# Reshaping a nanobody against a PEGA domain protein

The surface this nanobody covered was a stretch of beta strands and their flanking loops, with hydrophobic side chains set among polar ones. It belonged to a PEGA domain protein from Candidatus Brocadiales, and the sequence used may be just one domain of it. Nothing here was measured: every structure and every statement about binding came from computational prediction.

Target sequence: MGDFGSIIQDSSKIQEETITVEIISNPLGANIEVNNDYIGKTPCTVSLPANYKGEFTRDTIVQALPVIGGQYSQQKSFIGGYDHDYIVNDVIPKRIFFDMNLQPVQPDINVDIDE

Starting nanobody: QVQLQESGGGLVQAGGSLRLSCAASGSSFSILIMGWYRQAPGKEREFVAGILRSGLAVYADSVKGRFTISRDNAKNTVYLQMNSLKPEDTAVYYCAVKTRPGGGVRLGSPSAYDYWGQGTQVTVSS

Backbone model:
């Protein structure tokens, strides 16, 4: 290494930190995928790459696939990897919960009476 | 403000194909997520597919393997290729986009999206 400033900057830019995320569901036993890669059955953990602010370093979709008939796949989407003032990356949560009993159908404007 | 224009709907026989397009326009916007919803007569609006800027996509269980969502970030346009169409796919198809950040968004929730198109009719005859 011939450049002290380069070494410092390279360590800061290359240093890859991770955050461990707990993934839970109700009922337990849902199959978890992160960006289409299988992780495990809930309850499980995954270590995700993080920047120095604890934010996602890439767009990330976490899916919970049911193992019980009558349930539907659930998912949460996170924005990551943007270095721009107008785009704010999502902070990596310590825990993600999936309610596997949620139905995929969403009400129109006339059915949101109990909000 | 973002304006959405859908196209590509129409009448098709069962087993046929259609490709929907939705172009987003407006000044000073970033399109984070683009998606498609549909609503059949007498039924609730339902999620079809969503796609992030990176190209990562999620599909409703009912359309997996038959529909493909894609986007062209340079044109701010989302596409839905619909193959092996069935009469139960008959619906008005709506384009939607998210421009505001927000952690842990359910792509299937209509509240995830900031702007909606007016819809395009798809009719699949048996």
């Amino acid at each position: 290494m011939g450049d002290f400033g380069s070494i410092i900057q390279d360590s800061s830019k290359i240093q890859e930190e991770t955050i461990t995320v707990e993934i839970i569901s109700n009922p337990l036993g849902a199959n978890i995928e992160v960006n289409n890669d299988y992780i495990g059955k809930t309850p499980c953990t995954v270590s995700l790459p993080a920047n120095y602010k604890g934010e996602f370093t890439r767009d990330t979709i976490v899916q919970a696939l049911p193992v019980i008939g009558g349930q539907y796949s659930q998912q949460k989407s996170f924005i990551g990897g943007y270095d721009h003032d107008y785009i704010v990356n999502d902070v990596i949560p310590k825990r993600i919960f999936f309610d596997m009993n949620l139905q995929p159908v969403q009400p129109d404007i006339n059915v949101d009476i109990d909000e | 403000q973002v304006q959405l224009q859908e196209s590509g709907g129409g009448l098709v026989q069962a087993g046929g194909s259609l490709r929907l397009s939705c172009a987003a326009s407006g000044s000073s916007f970033s399109i984070l997520i683009m998606g498609w919803y549909r609503q059949a007569p007498g039924k609730e609006r339902e999620f079809v597919a969503g796609i992030l800027r990176s190209g990562l996509a999620v599909y409703a269980d009912s359309v997996k393997g038959r529909f493909t969502i894609s986007r062209d970030n340079a044109k701010n346009t989302v596409y839905l290729q619909m193959n092996s169409l069935k009469p139960e796919d008959t619906a008005v198809y709506y384009c939607a986009v998210k421009t505001r950040p927000g952690g842990g968004v359910r792509l299937g929730s209509p509240s995830a999206y900031d702007y909606w198109g007016q819809g395009t009719q798809v009719t699949v005859s048996s």

Numbering runs sequentially along each chain, without an antibody scheme. At the start, the nanobody's CDR1 rested on target Ile79 and Ile87, and CDR2 covered target Asp59 and Ile61. CDR3 lay along the strand bearing target Gln75 and Ser77, while framework Asp61 hydrogen bonded to target Ser73.

A script chose the replacements, all in the nanobody. Each mutant was built on, and compared with, the best design so far, called the parent.

## Mutant 1

L56I, V58N, G102S and V105S sharply reduced predicted binding. In the parent, CDR2's Leu56 and Val58 both packed against target Ile61, and CDR3's Val105 paired its backbone with target Ser77. No reliable pose emerged, so the cause was uncertain, though polar asparagine may have suited that hydrophobic contact poorly.

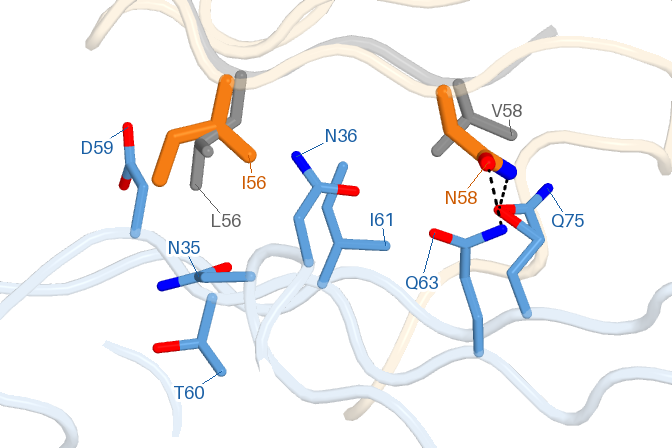
L56I and V58N near target Asp59, Ile61 and Gln75, with old side chains gray, new ones orange and target residues blue. These views use one predicted model apiece and draw its polar contacts as dashes; the text follows the consensus of the predictions, so the two can differ.

## Mutant 2

With L32V, L52P and L107V, predicted affinity fell steeply. These leucines, one per CDR, had touched target Ile79 and Ile87, Asp59 and Ile61, and Gln75 and Ser77, respectively. The mutant could not be placed with confidence. Shortening all three may have removed too much packing, and proline could also have strained CDR2.

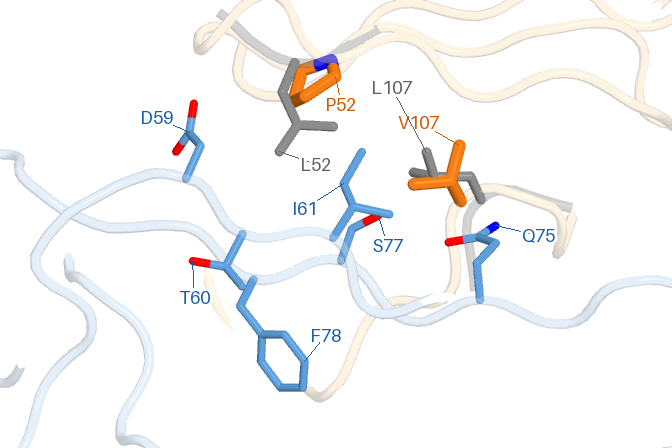
L52P and L107V laid onto the parent's pose, near target Ile61, Gln75 and Ser77.

## Mutant 3

Y59F, L107S and G108Y were predicted to improve binding. In CDR3, Gly108 had only grazed the target, whereas Tyr108 hydrogen bonded to the backbone of target Ser73 and packed against target Pro104. That combination of ring and hydroxyl plausibly helped, though it was not tested alone.

Ser107 kept contact with target Gln75 but not Ser77, and CDR1's Leu32 left target Ile87. Position 59 in CDR2 had no lasting contact either way. This mutant became the parent.

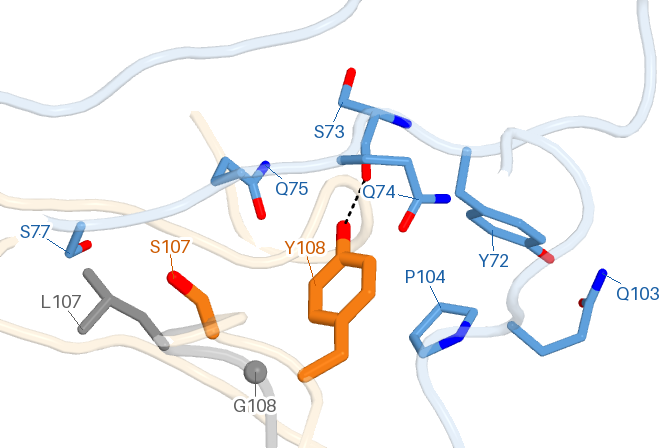
G108Y and L107S beside target Ser73, Gln75 and Pro104.

## Mutant 4

The predicted effect of L52S and F59I, both in CDR2, was strongly negative. Leu52 had been nestled among target Asp59, Ile61, Ser77 and Ile79, while Phe59 had no regular partner. No convincing complex formed, perhaps because a small, polar serine left the space between the target's isoleucines unfilled.

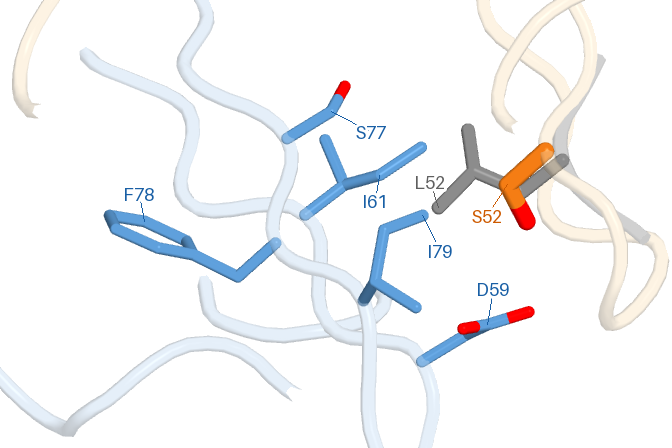
L52S laid onto the parent's pose, near target Ile61, Ser77 and Ile79.

## Mutant 5

S30K, L56V, V105A and Y108P gave a mutant predicted to bind much worse. CDR1's Ser30 had touched target Tyr86, and the other positions also lay in the interface. Proline could not have reproduced Tyr108's hydrogen bond to target Ser73, but without a dependable pose no single replacement could be blamed.

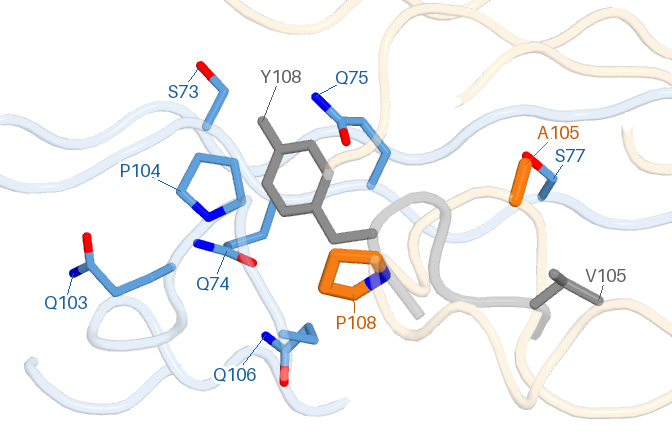
Y108P and V105A laid onto the parent's pose, near target Ser73, Ser77 and Pro104.

## Mutant 6

The CDR2 pair L56F and A57L was far inferior by the score. Leu56 had fitted against target Asn35, Asp59, Thr60 and Ile61, and Ala57 had just brushed the last of these. The new binding mode was unresolved. Enlarging two neighbors at once may have disturbed the loop's fit.

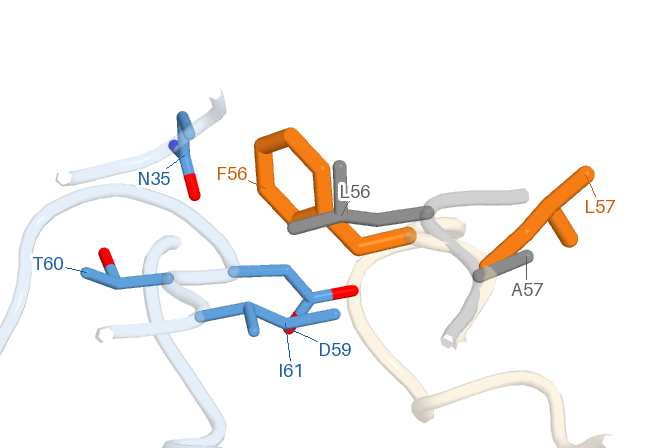
L56F and A57L laid onto the parent's pose, near target Asn35, Asp59 and Ile61.

## Mutant 7

Predicted binding dropped heavily with I33L, L56F and P101D. CDR1's Ile33 had made only glancing contact with target Ser77 and Ile79, while CDR3's Pro101 had rested on target Val88. Again there was no trustworthy pose. Besides the altered packing at 56, a charged aspartate was probably a poor partner for valine.

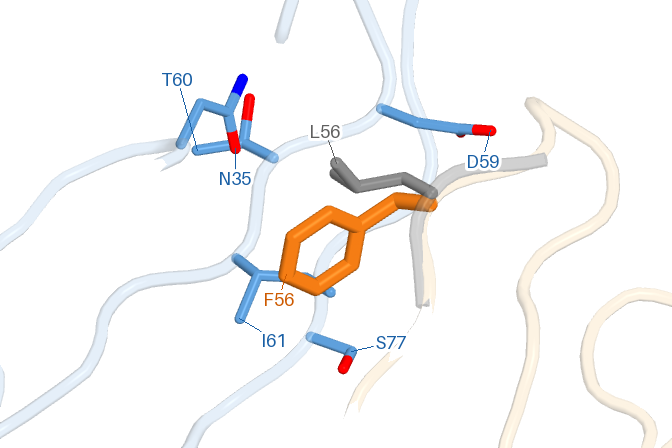
L56F laid onto the parent's pose, near target Asp59, Thr60 and Ile61.

## Mutant 8

S30D, L56I, G102S and R106W decreased predicted affinity. In CDR3, Trp106 kept arginine's contact with target Leu102 and added target Lys76, but Ser102 lost the backbone hydrogen bond that glycine had made to target Asp90. Asp30 gave up target Tyr86 and scarcely reached Ile87. Ile56 let go of target Thr60, and Leu52 of target Ile79. These scattered losses apparently outweighed the added packing.

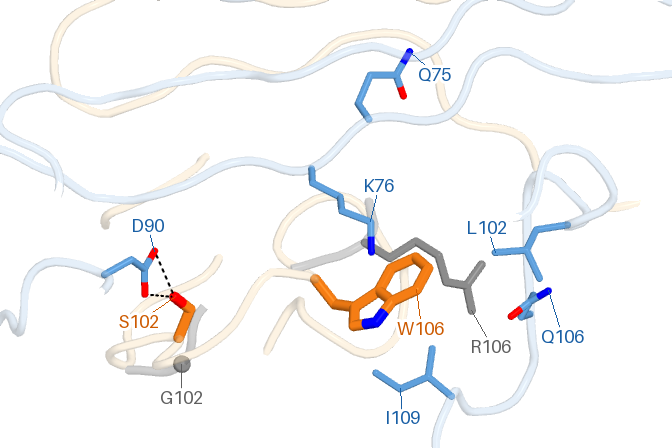
R106W and G102S near target Lys76, Asp90 and Leu102.

## Mutant 9

For L52V, L56I and G102A, the predicted effect was severely negative, and no pose was credible. Both leucines had packed against target Asp59 and Ile61, and their substitutes branch closer to the backbone, so hydrophobicity alone may not have sufficed. Alanine might also have disfavored the loop shape that let Gly102 bond to target Asp90.

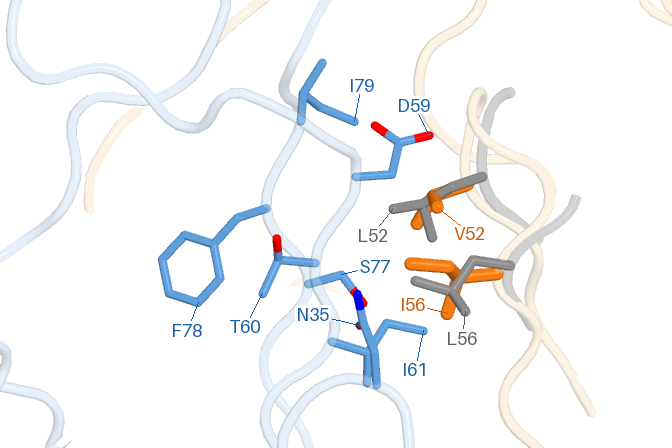
L52V and L56I laid onto the parent's pose, near target Asp59, Ile61 and Ile79.

## Mutant 10

F59M and P110F were predicted to bind worse than the parent. Position 59 stayed out of steady contact, and CDR3's Phe110 touched target Gln106 as proline had. However, the nanobody shifted, breaking the hydrogen bonds from Gly103 to target Asp90 and from Tyr108 to target Ser73. Proline's rigidity may have been supporting the loop.

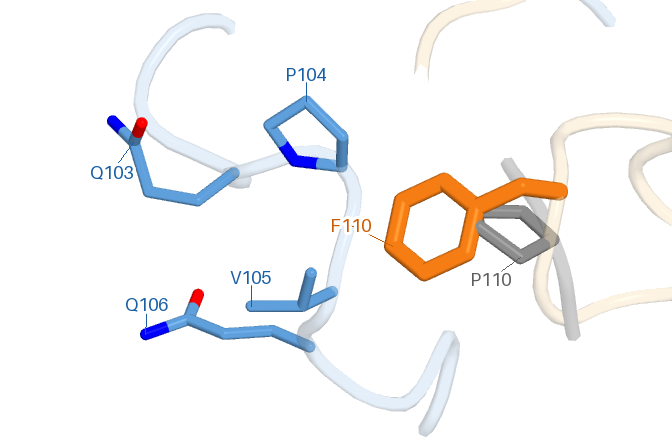
P110F near target Pro104 and Gln106, with the parent laid onto the new pose.

## Mutant 11

With S30K and V58A, predicted affinity increased. Lys30 packed against target Ile87, where serine had touched target Tyr86. Ala58 kept contact with target Ile61 but withdrew from Gln75. That target glutamine gained hydrogen bonds to the backbone of Phe59 and to Ser107, including a backbone pairing with the latter.

The smaller alanine may have made room for this arrangement, although the two replacements were not separated. Both passed into the new parent.

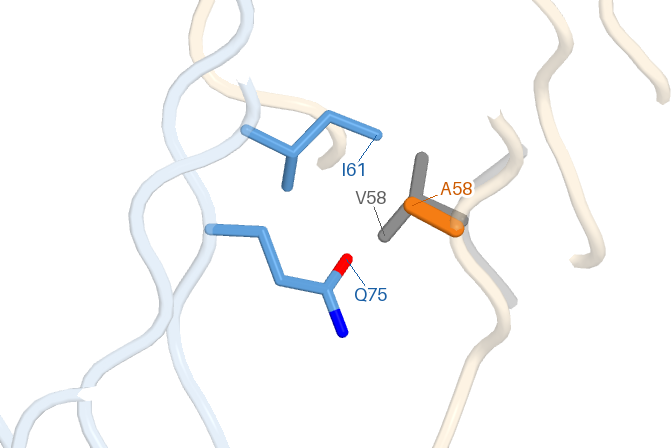
V58A beside target Ile61 and Gln75.

## Mutant 12

L56M, P101L and V105I proved greatly inferior by the score. The original residues had met target Asp59, Thr60 and Ile61, target Val88, and the backbone of target Ser77, respectively. All three substitutes were hydrophobic, yet no well-defined complex resulted. Shape may have mattered, but the contacts could not say where.

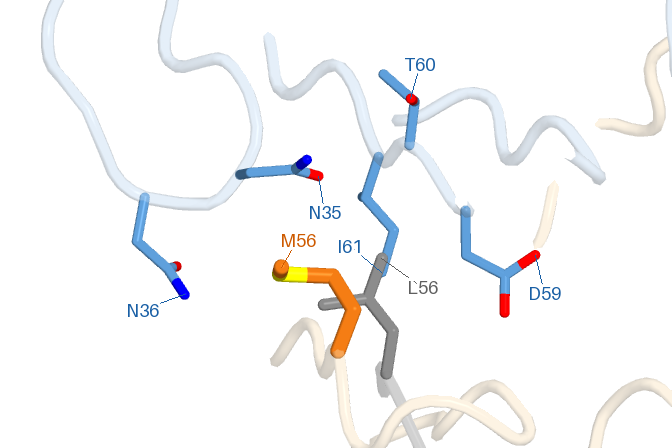
L56M near target Asp59, Thr60 and Ile61.

## Mutant 13

G102N and G104R in CDR3 cut predicted binding substantially. Asn102 lost glycine's bond to target Asp90, and Arg104 merely skimmed target Val88, at a position that had grazed target Ser77, Phe78 and Asp90. The pose moved: framework Glu46 and Phe47 found target Tyr72 and Gln75, but Asp61 lost its bond to the backbone of target Ser73. The glycines may have allowed a loop shape that larger residues resisted.

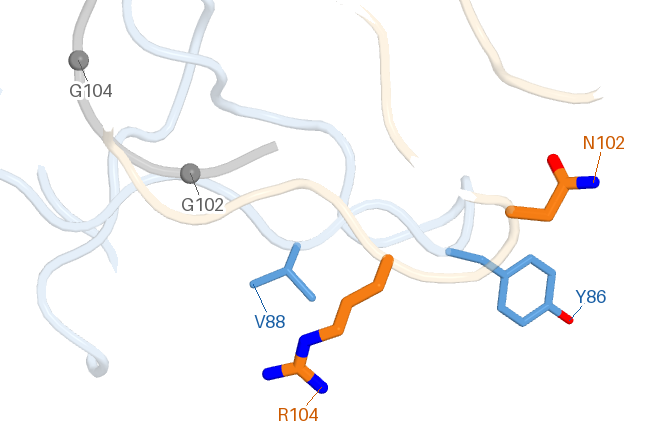
G104R and G102N near target Tyr86 and Val88, with the parent laid onto the new pose.

## Mutant 14

The CDR3 set P101G, G102L, S109R and P110R had a large negative predicted effect. The prolines had packed against target Val88 and Asp108, Gly102 had bonded to target Asp90, and Ser109 had no steady partner. Exchanging both prolines and a glycine probably reshaped the loop, though the pose was too uncertain to tell.

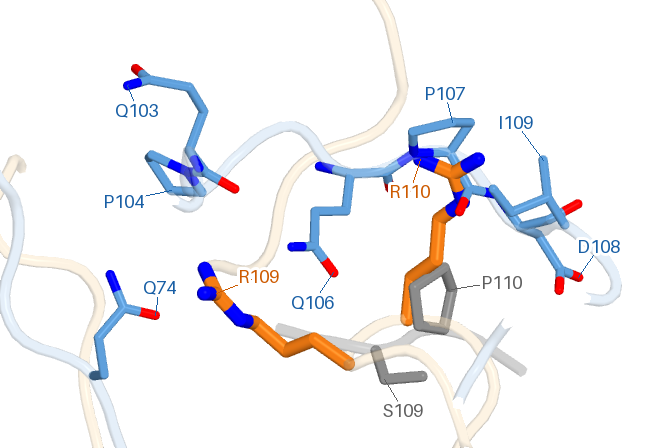
P110R and S109R laid onto the parent's pose, near target Gln106 and Asp108.

## Mutant 15

K30V and A112R were predicted to bind far worse. Val30 preserved contact with target Ile87, and CDR3's Arg112 formed a salt bridge with target Asp90 where alanine had no steady contact. But the nanobody moved, losing Val105's backbone pairing with target Ser77 and the packing on target Val88 and Lys76. The new charge pair seemingly could not repay those losses.

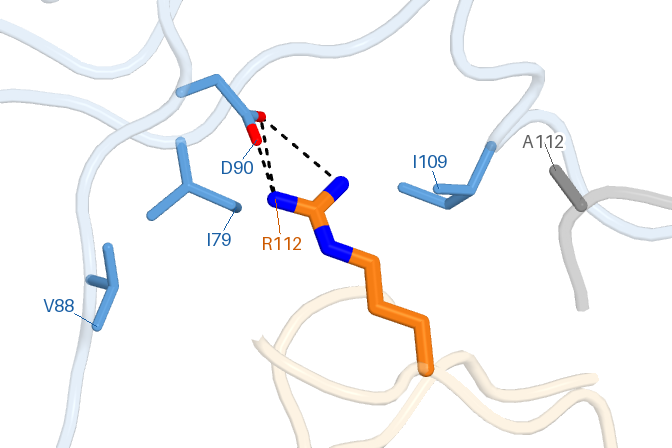
A112R near target Val88 and Asp90, with the parent laid onto the new pose.

## Mutant 16

Predicted affinity decreased greatly with R53H, Y108F and S109W. CDR2's His53 stayed on target Tyr82, as arginine had, and Trp109 gained target Gln106 and Asp108. Phe108, lacking tyrosine's hydroxyl, lost the bond to target Ser73 and lay against target Ile61, Gln75 and Ser77 instead. In the shifted pose, Leu56 also left target Asp59. The hydroxyl may have helped hold CDR3 in place.

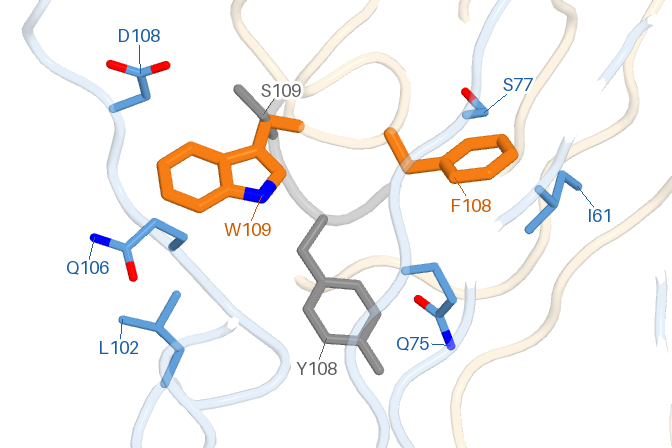
Y108F and S109W near target Ile61, Gln75 and Gln106, with the parent laid onto the new pose.

## Mutant 17

L52M, V105G, R106I and D114R were superior by the score. Met52 kept leucine's partners and also reached target Phe78, suggesting that a long, flexible chain suited this site. Gly105 retained the backbone pairing with target Ser77. Position 106 traded packing on target Lys76 for hydrogen bonds from its backbone to target Gln75 and Ser77. CDR3's position 114 remained without steady contact.

The pose shifted, giving Lys30 a salt bridge to target Asp85 and bringing Leu32 onto target Tyr82, while Phe59's bond to target Gln75 and the packing on target Thr60 and Val88 lapsed. All four replacements were carried forward, their individual contributions unknown.

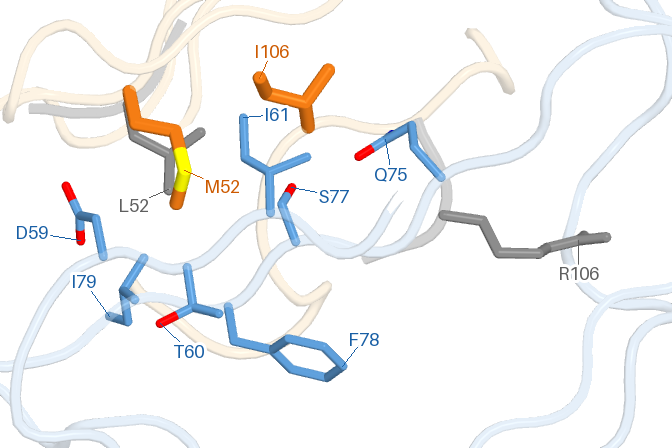
L52M and R106I among target Ile61, Gln75, Ser77 and Phe78.

## Mutant 18

S54G, L56F and G104L strongly reduced predicted binding. Phe56 added contact with target Arg58, and Leu104 reached target Phe78 where glycine had only skirted the surface. However, CDR2's Gly54 kept just the backbone bond to target Asp59, losing serine's side-chain bond and packing, and Leu32 left target Ile87. Extra bulk apparently did not make up for these losses.

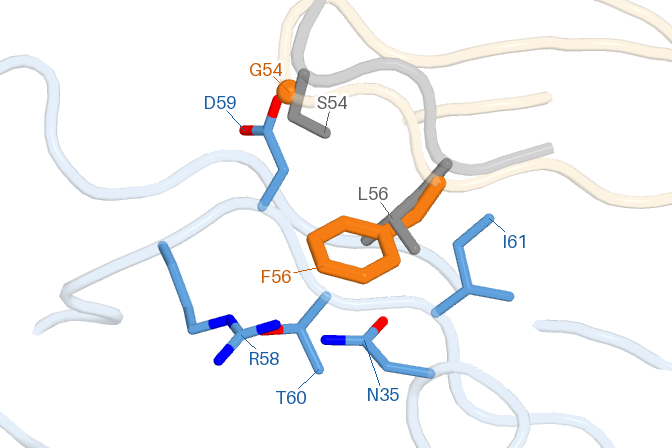
L56F and S54G near target Arg58, Asp59 and Ile61.

## What the target wants

The best design was mutant 17, predicted to bind far better than the start, with a confidently modelled interface. It carried S30K, L52M, V58A, Y59F, V105G, R106I, L107S, G108Y and D114R.

Final nanobody: QVQLQESGGGLVQAGGSLRLSCAASGSSFKILIMGWYRQAPGKEREFVAGIMRSGLAAFADSVKGRFTISRDNAKNTVYLQMNSLKPEDTAVYYCAVKTRPGGGGISYSPSAYRYWGQGTQVTVSS

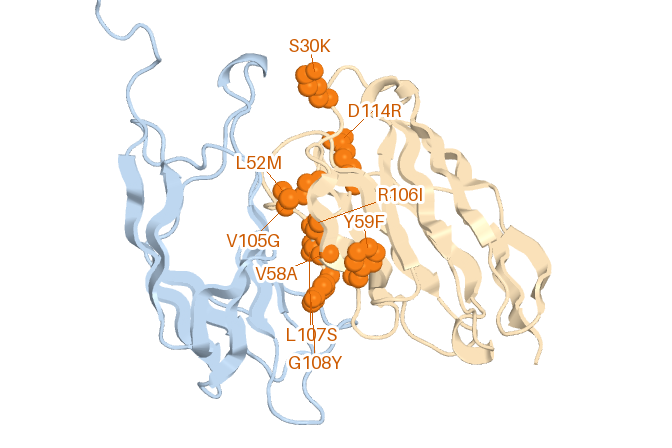
The final complex, with the target pale blue, the nanobody pale orange and side chains that differ from the start as orange spheres.

Because replacements came in groups, these preferences remained inferences. In CDR2, the predictions favored a long hydrophobic side chain at 52, between target Ile61 and Ile79, with serine at 54 bonding to target Asp59. They also favored leucine at 56 and a small residue at 58, beside target Gln75.

In CDR3, they favored backbone bonds from Gly105 and Ile106 to the target's Gln75–Ser77 strand, and tyrosine at 108, which joined framework Asp61 in bonding to target Ser73. In CDR1, Lys30 complemented the charge of target Asp85, and Leu32 covered target Tyr82 and Ile87.

The predictions argued against short side chains at 52, and against replacing Leu56, Tyr108, the glycines at 102 and 104, or the prolines at 101 and 110. Added bulk or a new salt bridge was not favored when it came at the expense of the hydrogen bonds to target Asp59, Ser73 or Ser77.